The target is the FAD assembly factor SdhE from Piscirickettsia.

Target sequence: MLLDSDSKRLRWACRRGMLELDLVLQPYVEKAYDGSSDRHKELFCKLLAEADQDLFIWFTQRETPKDSELADIVKVVLEYTQL

Starting nanobody, numbered sequentially along the chain: QVQLVETGGGLVQAGGSLRLSCAASGNISSILIMGWFRQAPGKQRELVAAILGPRSTAYADSVKGRFTISRDNTKGSVYLQMNSLKPEDTAVYYCAAIVKGIRSGEYDYWGRGTQVTVSS

This is the structural model for those sequences.
């Protein structure tokens, strides 16, 4: 179920203090999130709870998350945004 | 290693346009993100535009709608089209890159900068 208010809240939550994170998170939320599986939706919300510095290191591929669930969703987001 | 060289700076009247170019050489396949920073005298360097891949872009609020970043992914070159320029856009503009595999919390390579001066 796509709810306009939920999508707007996710887009706002994906706005971080780092423009570099916006490059990765905003396209995913705008174009991929609503069509993703329930598992990927849950994992993405879990990912958004992480600190900006950790997200930066993972999305710039300097390190992989130790948590396997976070590693799965980081890979999904990276694959989408890098085509 | 990656080398970045900016061109296209200069003097322009308020309301005018400039196009900056950043030529990248070396291991350009390792580049994930390219960005344009600017620094006015006495102020902190700020990121104004960044691009990931062929079409994911982000802009500082102060330049949205006026500046456009684009990238030639085959060459690793990046461009900044600056329209509706204002005197407050006056700064040295730097090209910078984040590459795969370098463990750092910052941009890995920087150009030497190009001066943009917007006269009123």
């Amino acid at each position: 179920m796509l709810l306009d208010s939920d999508s707007k809240r996710l887009r706002w939550a994906c706005r971080r203090g780092m423009l570099e994170l916006d490059l990765v998170l905003q396209p995913y939320v705008e174009k991929a999130y609503d069509g993703s599986s329930d598992r990927h939706k849950e994992l993405f919300c879990k990912l958004l709870a992480e600190a900006d510095q950790d997200l930066f290191i993972w999305f710039t591929q300097r390190e992989t998350p130790k948590d396997s669930e976070l590693a799965d969703i980081v890979k999904v987001v990276l694959e989408y945004t890098q085509l | 290693q990656v080398q970045l060289v900016e061109t296209g700076g200069g003097l322009v009247q308020a309301g005018g346009s400039l196009r900056l170019s950043c030529a990248a050489s070396g291991n350009i396949s390792s580049i994930l993100i390219m960005g344009w920073f600017r620094q006015a005298p006495g102020k902190q360097r700020e990121l104004v535009a960044a691009i990931l891949g062929p079409r994911s872009t982000a802009y500082a609020d102060s330049v949205k709608g006026r500046f456009t970043i684009s990238r030639d992914n085959t060459k690793g070159s990046v461009y900044l089209q600056m329209n509706s320029l204002k005197p407050e856009d006056t700064a040295v503009y730097y090209c910078a890159a984040i590459v795969k595999g370098i463990r750092s919390g910052e941009y890995d390579y920087w150009g030497r900068g190009t001066q943009v001066t917007v006269s009123s």

All structures and binding effects here are computed, not measured.

## Candidate 1

Binder L52, in CDR2, rests against target L23, while D108, in CDR3, forms a salt bridge with target R62. What verdict would you give L52D/D108Q?

Unfavourable; predicted binding goes down, and no reliable pose emerges. Putting a charge beside a leucine and removing a salt bridge could each be costly.

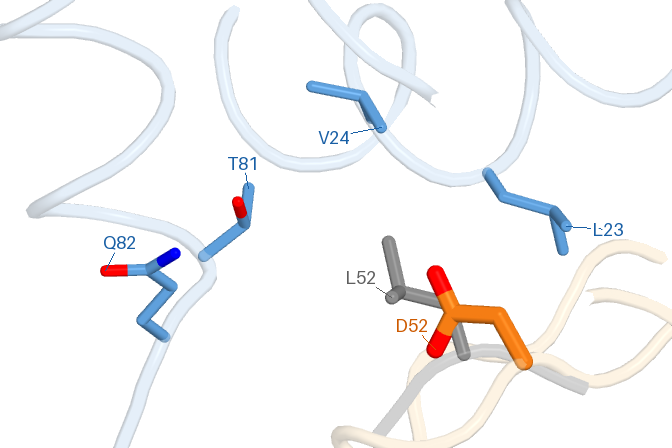
L52D near target L23, V24 and T81, with the old side chain gray, the new one orange and target residues blue. Here and below, any dashes link polar atoms that lie close in one sampled model; a bond that most other predictions lack is treated as absent in the text.

## Candidate 2

Is binding lost with L52V alone, which keeps a hydrophobic residue facing target L23?

Yes, predicted binding declines, and the pose is uncertain. The shorter, beta-branched valine probably cannot reproduce leucine's fit.

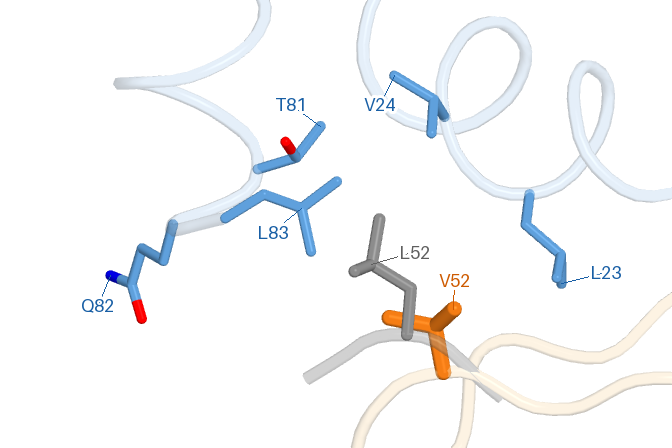
L52V with target L23, V24 and T81.

## Candidate 3

In CDR3, K100 grazes target T60 and Q61, and the I102 backbone hydrogen-bonds to target R62. Would ordering K100R/I102G give you a better binder?

Yes, a better one is predicted, and it becomes the parent. R100 lies against target Q61, while G102 only brushes target R62, which gains a bond to the binder's E106 backbone. Binder R103 loses its salt bridge to target E63. Glycine may let the loop resettle, though neither substitution is tested alone.

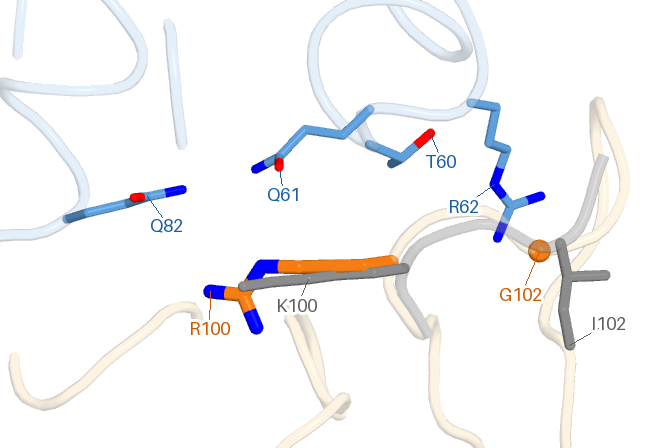
K100R/I102G with target T60, Q61 and R62.

## Candidate 4

Does G102N, at that light contact with target R62, sacrifice binding strength?

Yes, predicted strength falls sharply, with no dependable pose. The loop may need glycine's compactness or backbone freedom.

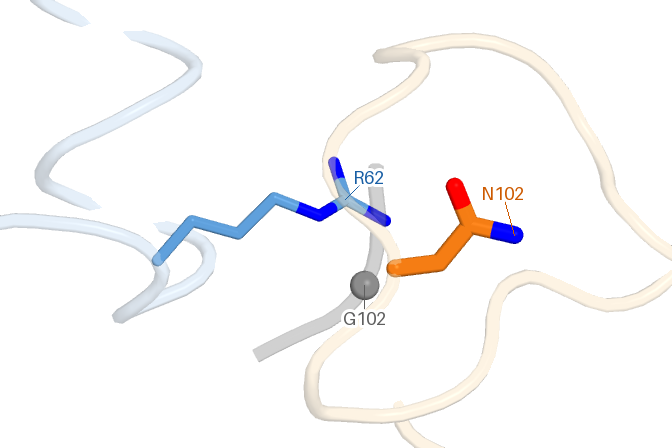
G102N with target R62.

## Candidate 5

In CDR3, S104 and G105 both skim target I57 and R62, with G105 also near target Q53 and F56. How would you judge S104D/G105S?

Neutral; predicted binding is flat, so the parent stays. The D104 backbone bonds to target R62 and S105 meets target F56, but these contacts bring no evident net gain.

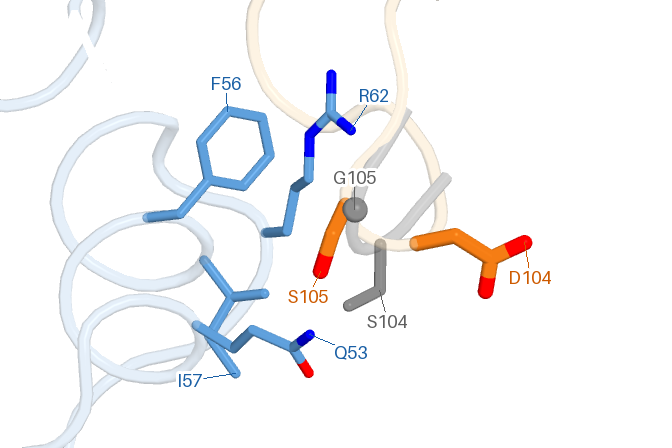
S104D/G105S with target Q53, F56, I57 and R62.

## Candidate 6

S56, in CDR2, hydrogen-bonds to the backbone of target L23. Is binding lost with S56Y?

No, it is predicted to improve, making this the parent. Y56 lies along target Q26, P27 and E30 and hydrogen-bonds to E30. Its ring probably covers helix surface beyond serine's reach. Binder L52 also gains contact with target T81, and R100 leaves target Q61 to hydrogen-bond with T81.

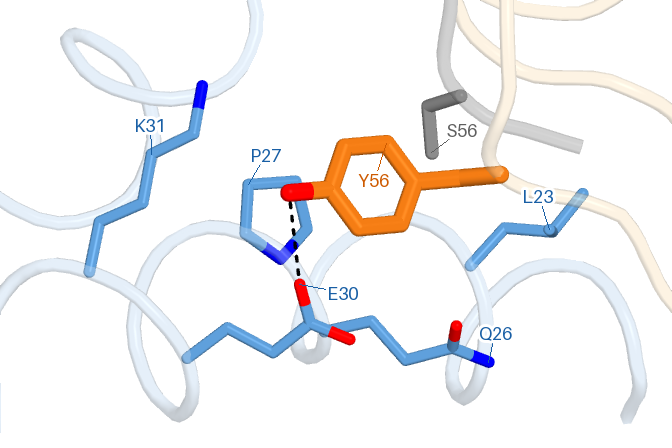
S56Y with target L23, Q26, P27 and E30.

## Candidate 7

Y56 holds that helix contact, and G102 sits lightly against target T60 and R62. Would ordering Y56L/G102T get you a better binder?

No, a much worse one is predicted, without a trustworthy pose. Leucine lacks the ring and hydroxyl, and threonine may hinder the loop as asparagine seemed to.

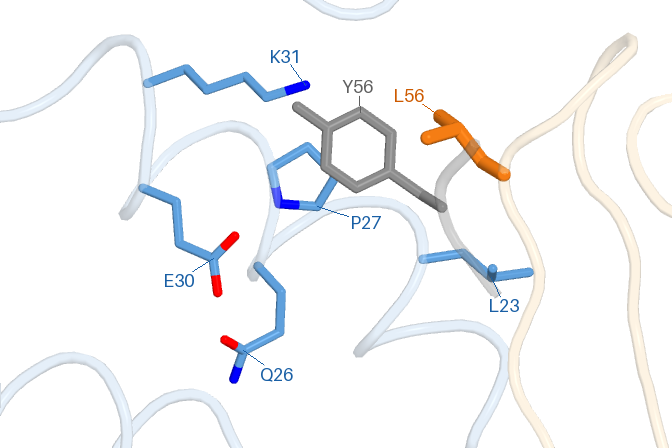
Y56L with target Q26, P27 and E30.

## Candidate 8

I33, in CDR1, contacts target E20 and L23, and V99, in CDR3, grazes target T60. Does I33L/V99S sacrifice binding strength?

Yes, modelled strength drops steeply. L33 keeps the same partners and the S99 backbone bonds to target R62, so the contacts do not explain the loss.

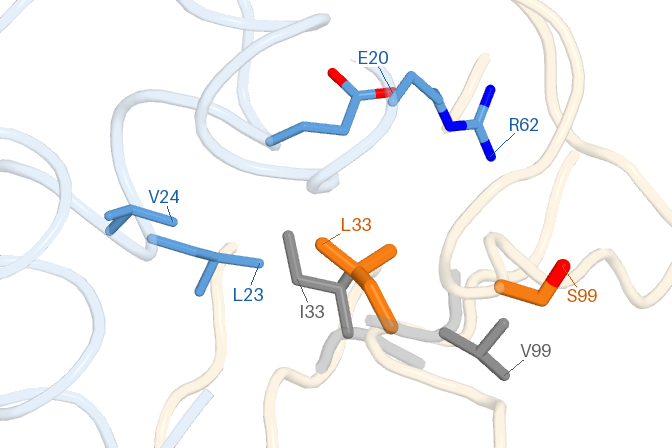
I33L/V99S with target E20, L23 and R62.

## Candidate 9

L32, in CDR1, skims target V24, F59 and T81, while Y107, in CDR3, rests on target E20 and hydrogen-bonds to it. What is your verdict on L32N/Y107W?

Strongly unfavourable; predicted binding goes far down. W107 keeps both interactions and N32 makes only glancing contact, but binder I33, L52 and Y56 lose target E20, V24 and Q26 respectively. Despite gains elsewhere, a polar residue at 32 or a bulkier ring at 107 may shift the fit.

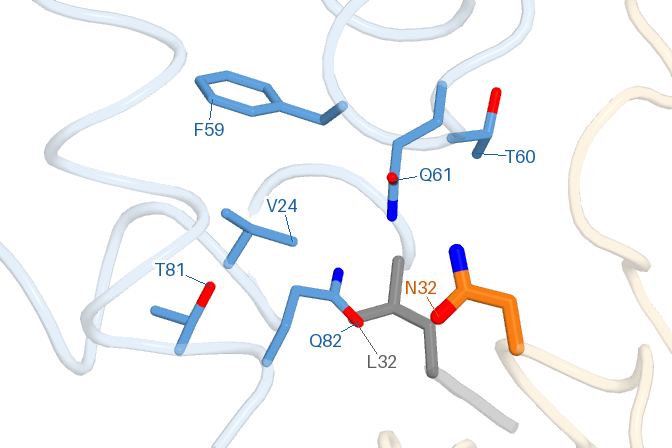
L32N with target V24, F59, Q61 and Q82.

## Candidate 10

Is binding lost with L32M, at the same loose contact with target V24, F59 and T81?

No, it is preserved in the prediction, and the parent stays. M32 settles against target V24 and T60, suggesting that another sizeable hydrophobic side chain serves equally well.

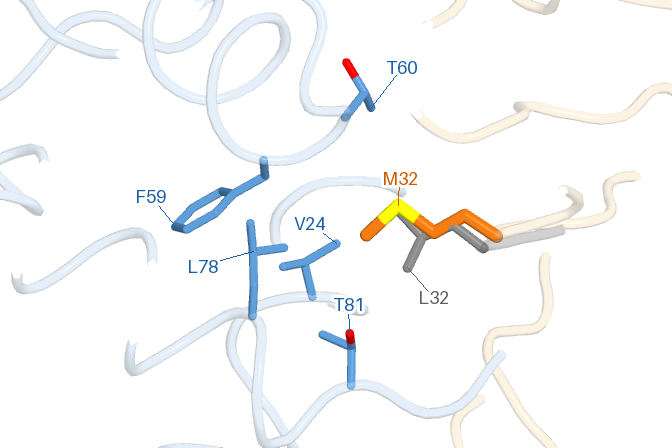
L32M with target V24, F59 and T60.

## Candidate 11

G102 lies just within reach of target T60 and R62. Would ordering G102S give you a better binder?

No, a far worse one is predicted, despite a new bond between the S102 and target T60 backbones. Since even a small side chain is costly, loop shape probably matters more than that bond.

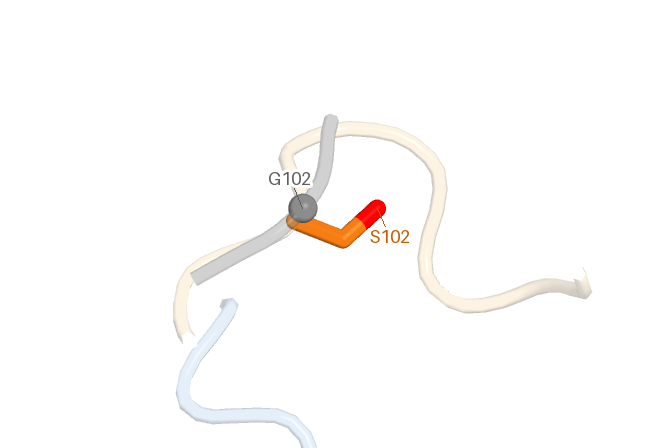
G102S, with no target residue close enough to be drawn.

## Candidate 12

Does L32A, shortening the leucine near target V24, F59 and T81, sacrifice binding strength?

Yes, predicted strength falls. A32 only brushes target L83, while binder L52 loses target V24 and T81, and Y56 loses target Q26. Hydrophobic bulk at 32 may help seat CDR2.

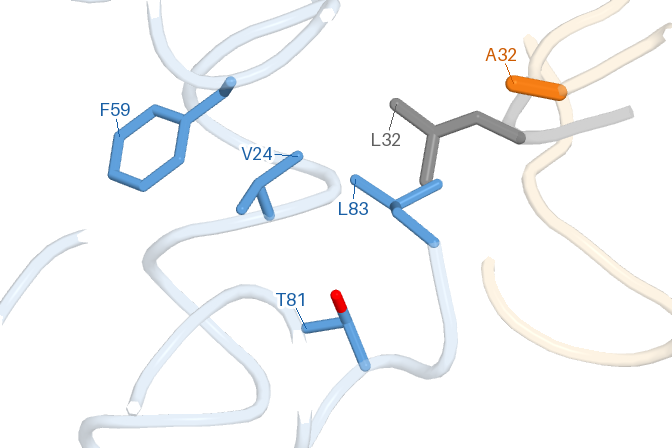
L32A with target V24, F59, T81 and L83.

## Candidate 13

In CDR3, S104 grazes target R62 and E106 grazes target F56. What verdict would you give S104G/E106Y?

Strongly favourable; predicted binding rises greatly, and this becomes the parent. Y106 nestles against target E20 and F56 and hydrogen-bonds to E20, while both new residues bond to target R62 through their backbones. Replacing an acid near E20 with an aromatic hydrogen-bond donor plausibly helps, though the substitutions are not separated.

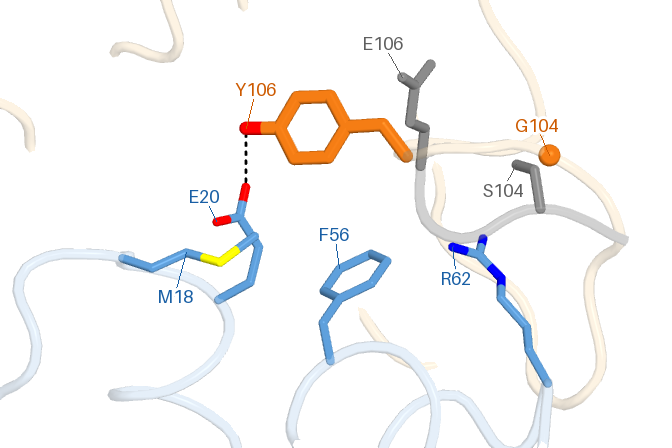
S104G/E106Y with target E20, F56 and R62.

## Candidate 14

A58, in CDR2, contacts target L19 and L23, and Y106 engages target E20, F56 and R62. Is binding lost with A58L/Y106S?

Yes, computed binding declines. L58 keeps alanine's partners, but S106 retains only the backbone bond to R62. The missing ring is a likely cause, although L58 may contribute.

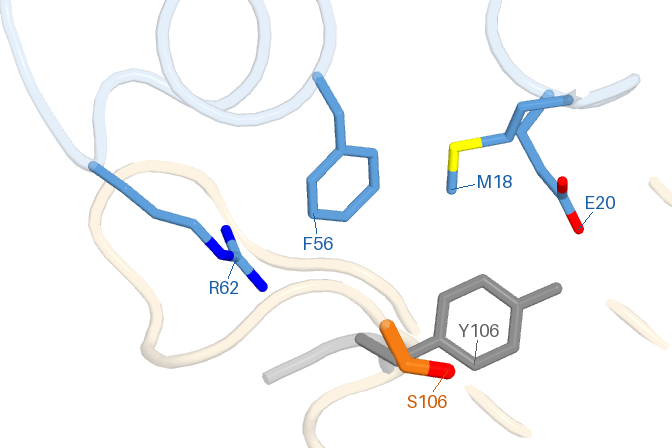
Y106S with target E20, F56 and R62.

## Candidate 15

L52 now touches target L23, V24 and T81, and the Y106 hydroxyl bonds to target E20. Would ordering L52I/Y106F get you a better binder?

No, a worse one is predicted. I52 keeps leucine's partners, and F106 adds target M18 but cannot hydrogen-bond to E20. Binder I33 also loses target L23. Either the missing hydroxyl or the altered branching at 52 could be responsible.

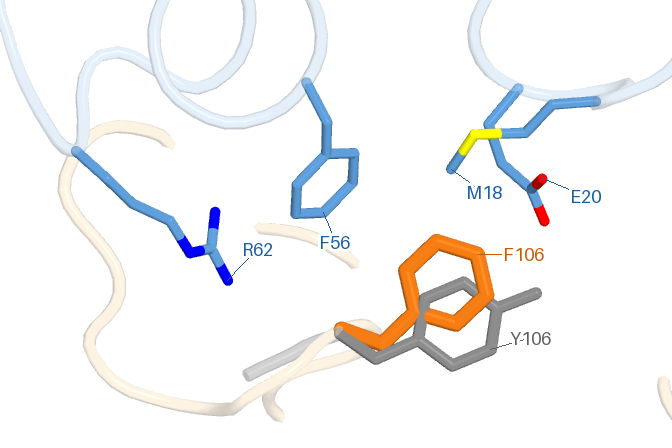
Y106F with target M18, E20 and F56.

## Candidate 16

L52 covers target L23, V24 and T81, and Y56 covers target Q26, P27 and E30. Does L52P/Y56R sacrifice binding strength?

Yes, predicted strength falls heavily. P52 keeps only L23, while R56 touches P27 and forms a salt bridge with E30. Binder R100 loses its bonds to T81. The charge pair apparently cannot offset the lost packing and any distortion from proline.

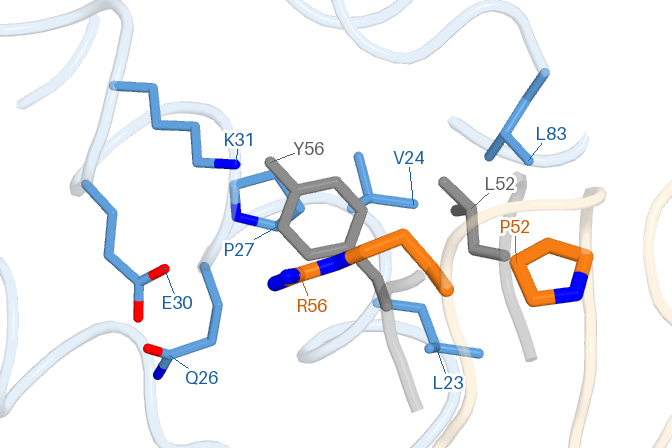
L52P/Y56R with target L23, V24, P27 and E30.

## Candidate 17

Y59, in CDR2, skims target L19, and the G104 backbone bonds to target R62. How would you judge Y59H/G104A?

Neutral; predicted binding is flat, and the parent stays. Both contacts persist, though binder G102 loses a backbone bond to R62. Position 59 seems peripheral, and 104 appears not to require glycine.

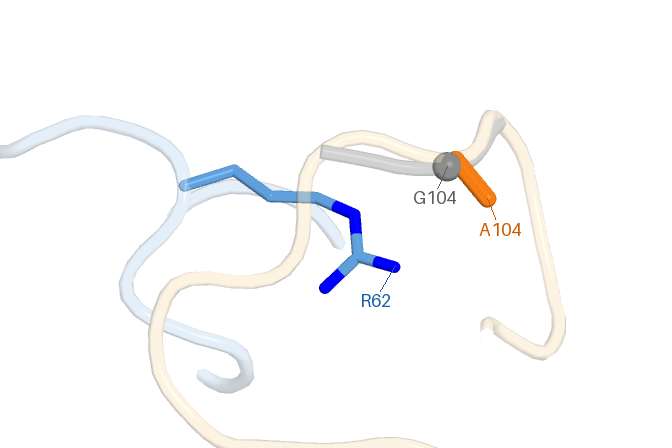
G104A with target R62.

## Candidate 18

L52 sits against target L23, V24 and T81, while T57, also in CDR2, grazes target L23 and Q26. Is binding lost with L52Y/T57E?

Yes, predicted binding declines sharply. Y52 adds target P27 and L83 and hydrogen-bonds to T81, but binder Y56 loses target Q26 and its bond to target E30. The larger ring may displace Y56, and E57 could add repulsion near the acidic helix.

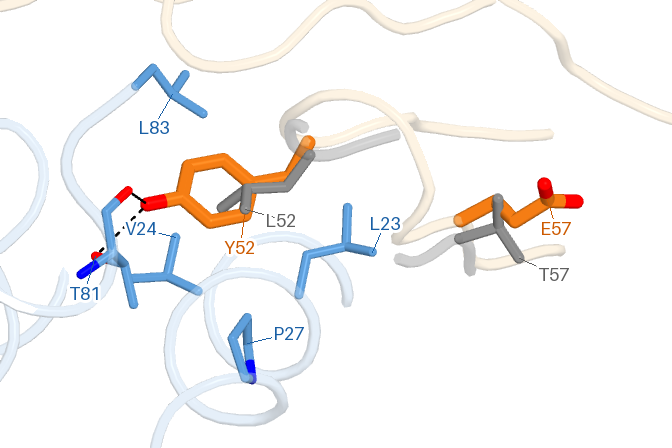
L52Y/T57E with target L23, V24, P27 and T81.

## What the target wants

The best design is candidate 13, which carries S56Y/K100R/I102G/S104G/E106Y and is predicted to bind far better than the start.

Final sequence: QVQLVETGGGLVQAGGSLRLSCAASGNISSILIMGWFRQAPGKQRELVAAILGPRYTAYADSVKGRFTISRDNTKGSVYLQMNSLKPEDTAVYYCAAIVRGGRGGYYDYWGRGTQVTVSS

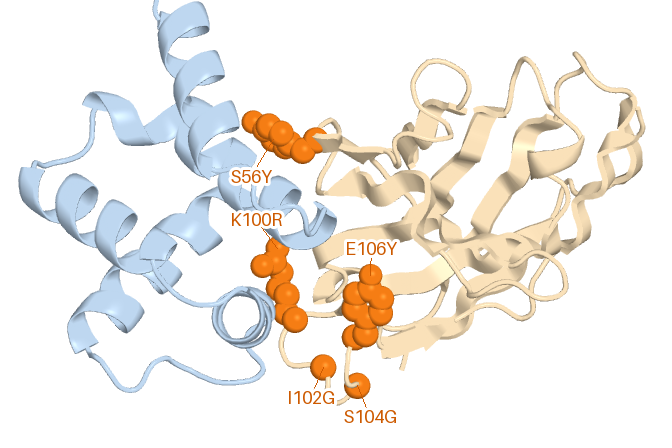
The final complex, with the target pale blue, the binder pale orange and the changed side chains as orange spheres.

The predictions favour hydrophobic cover for target L19, L23 and V24, supplied by binder I33, framework L47, L52 and A58. Leucine is preferred at 52, where every candidate with a replacement fares worse, and leucine or methionine suits 32. Tyrosines at 56, 106 and 107 combine packing with hydrogen bonds to the target's glutamates, E30 for the first and E20 for the others.

In CDR3, the modelled interface has I98 against target F56 and T60, R100 bonding to target T81, and backbone groups and D108 holding target R62. Glycine is favoured at 102, while 104 appears more tolerant.

The predictions argue against a side chain at 102, a small residue at 32 and, less certainly, a polar one there or the removal of the tyrosine rings or hydroxyls. Extra contacts are no guarantee of a gain, especially when they disturb their neighbours.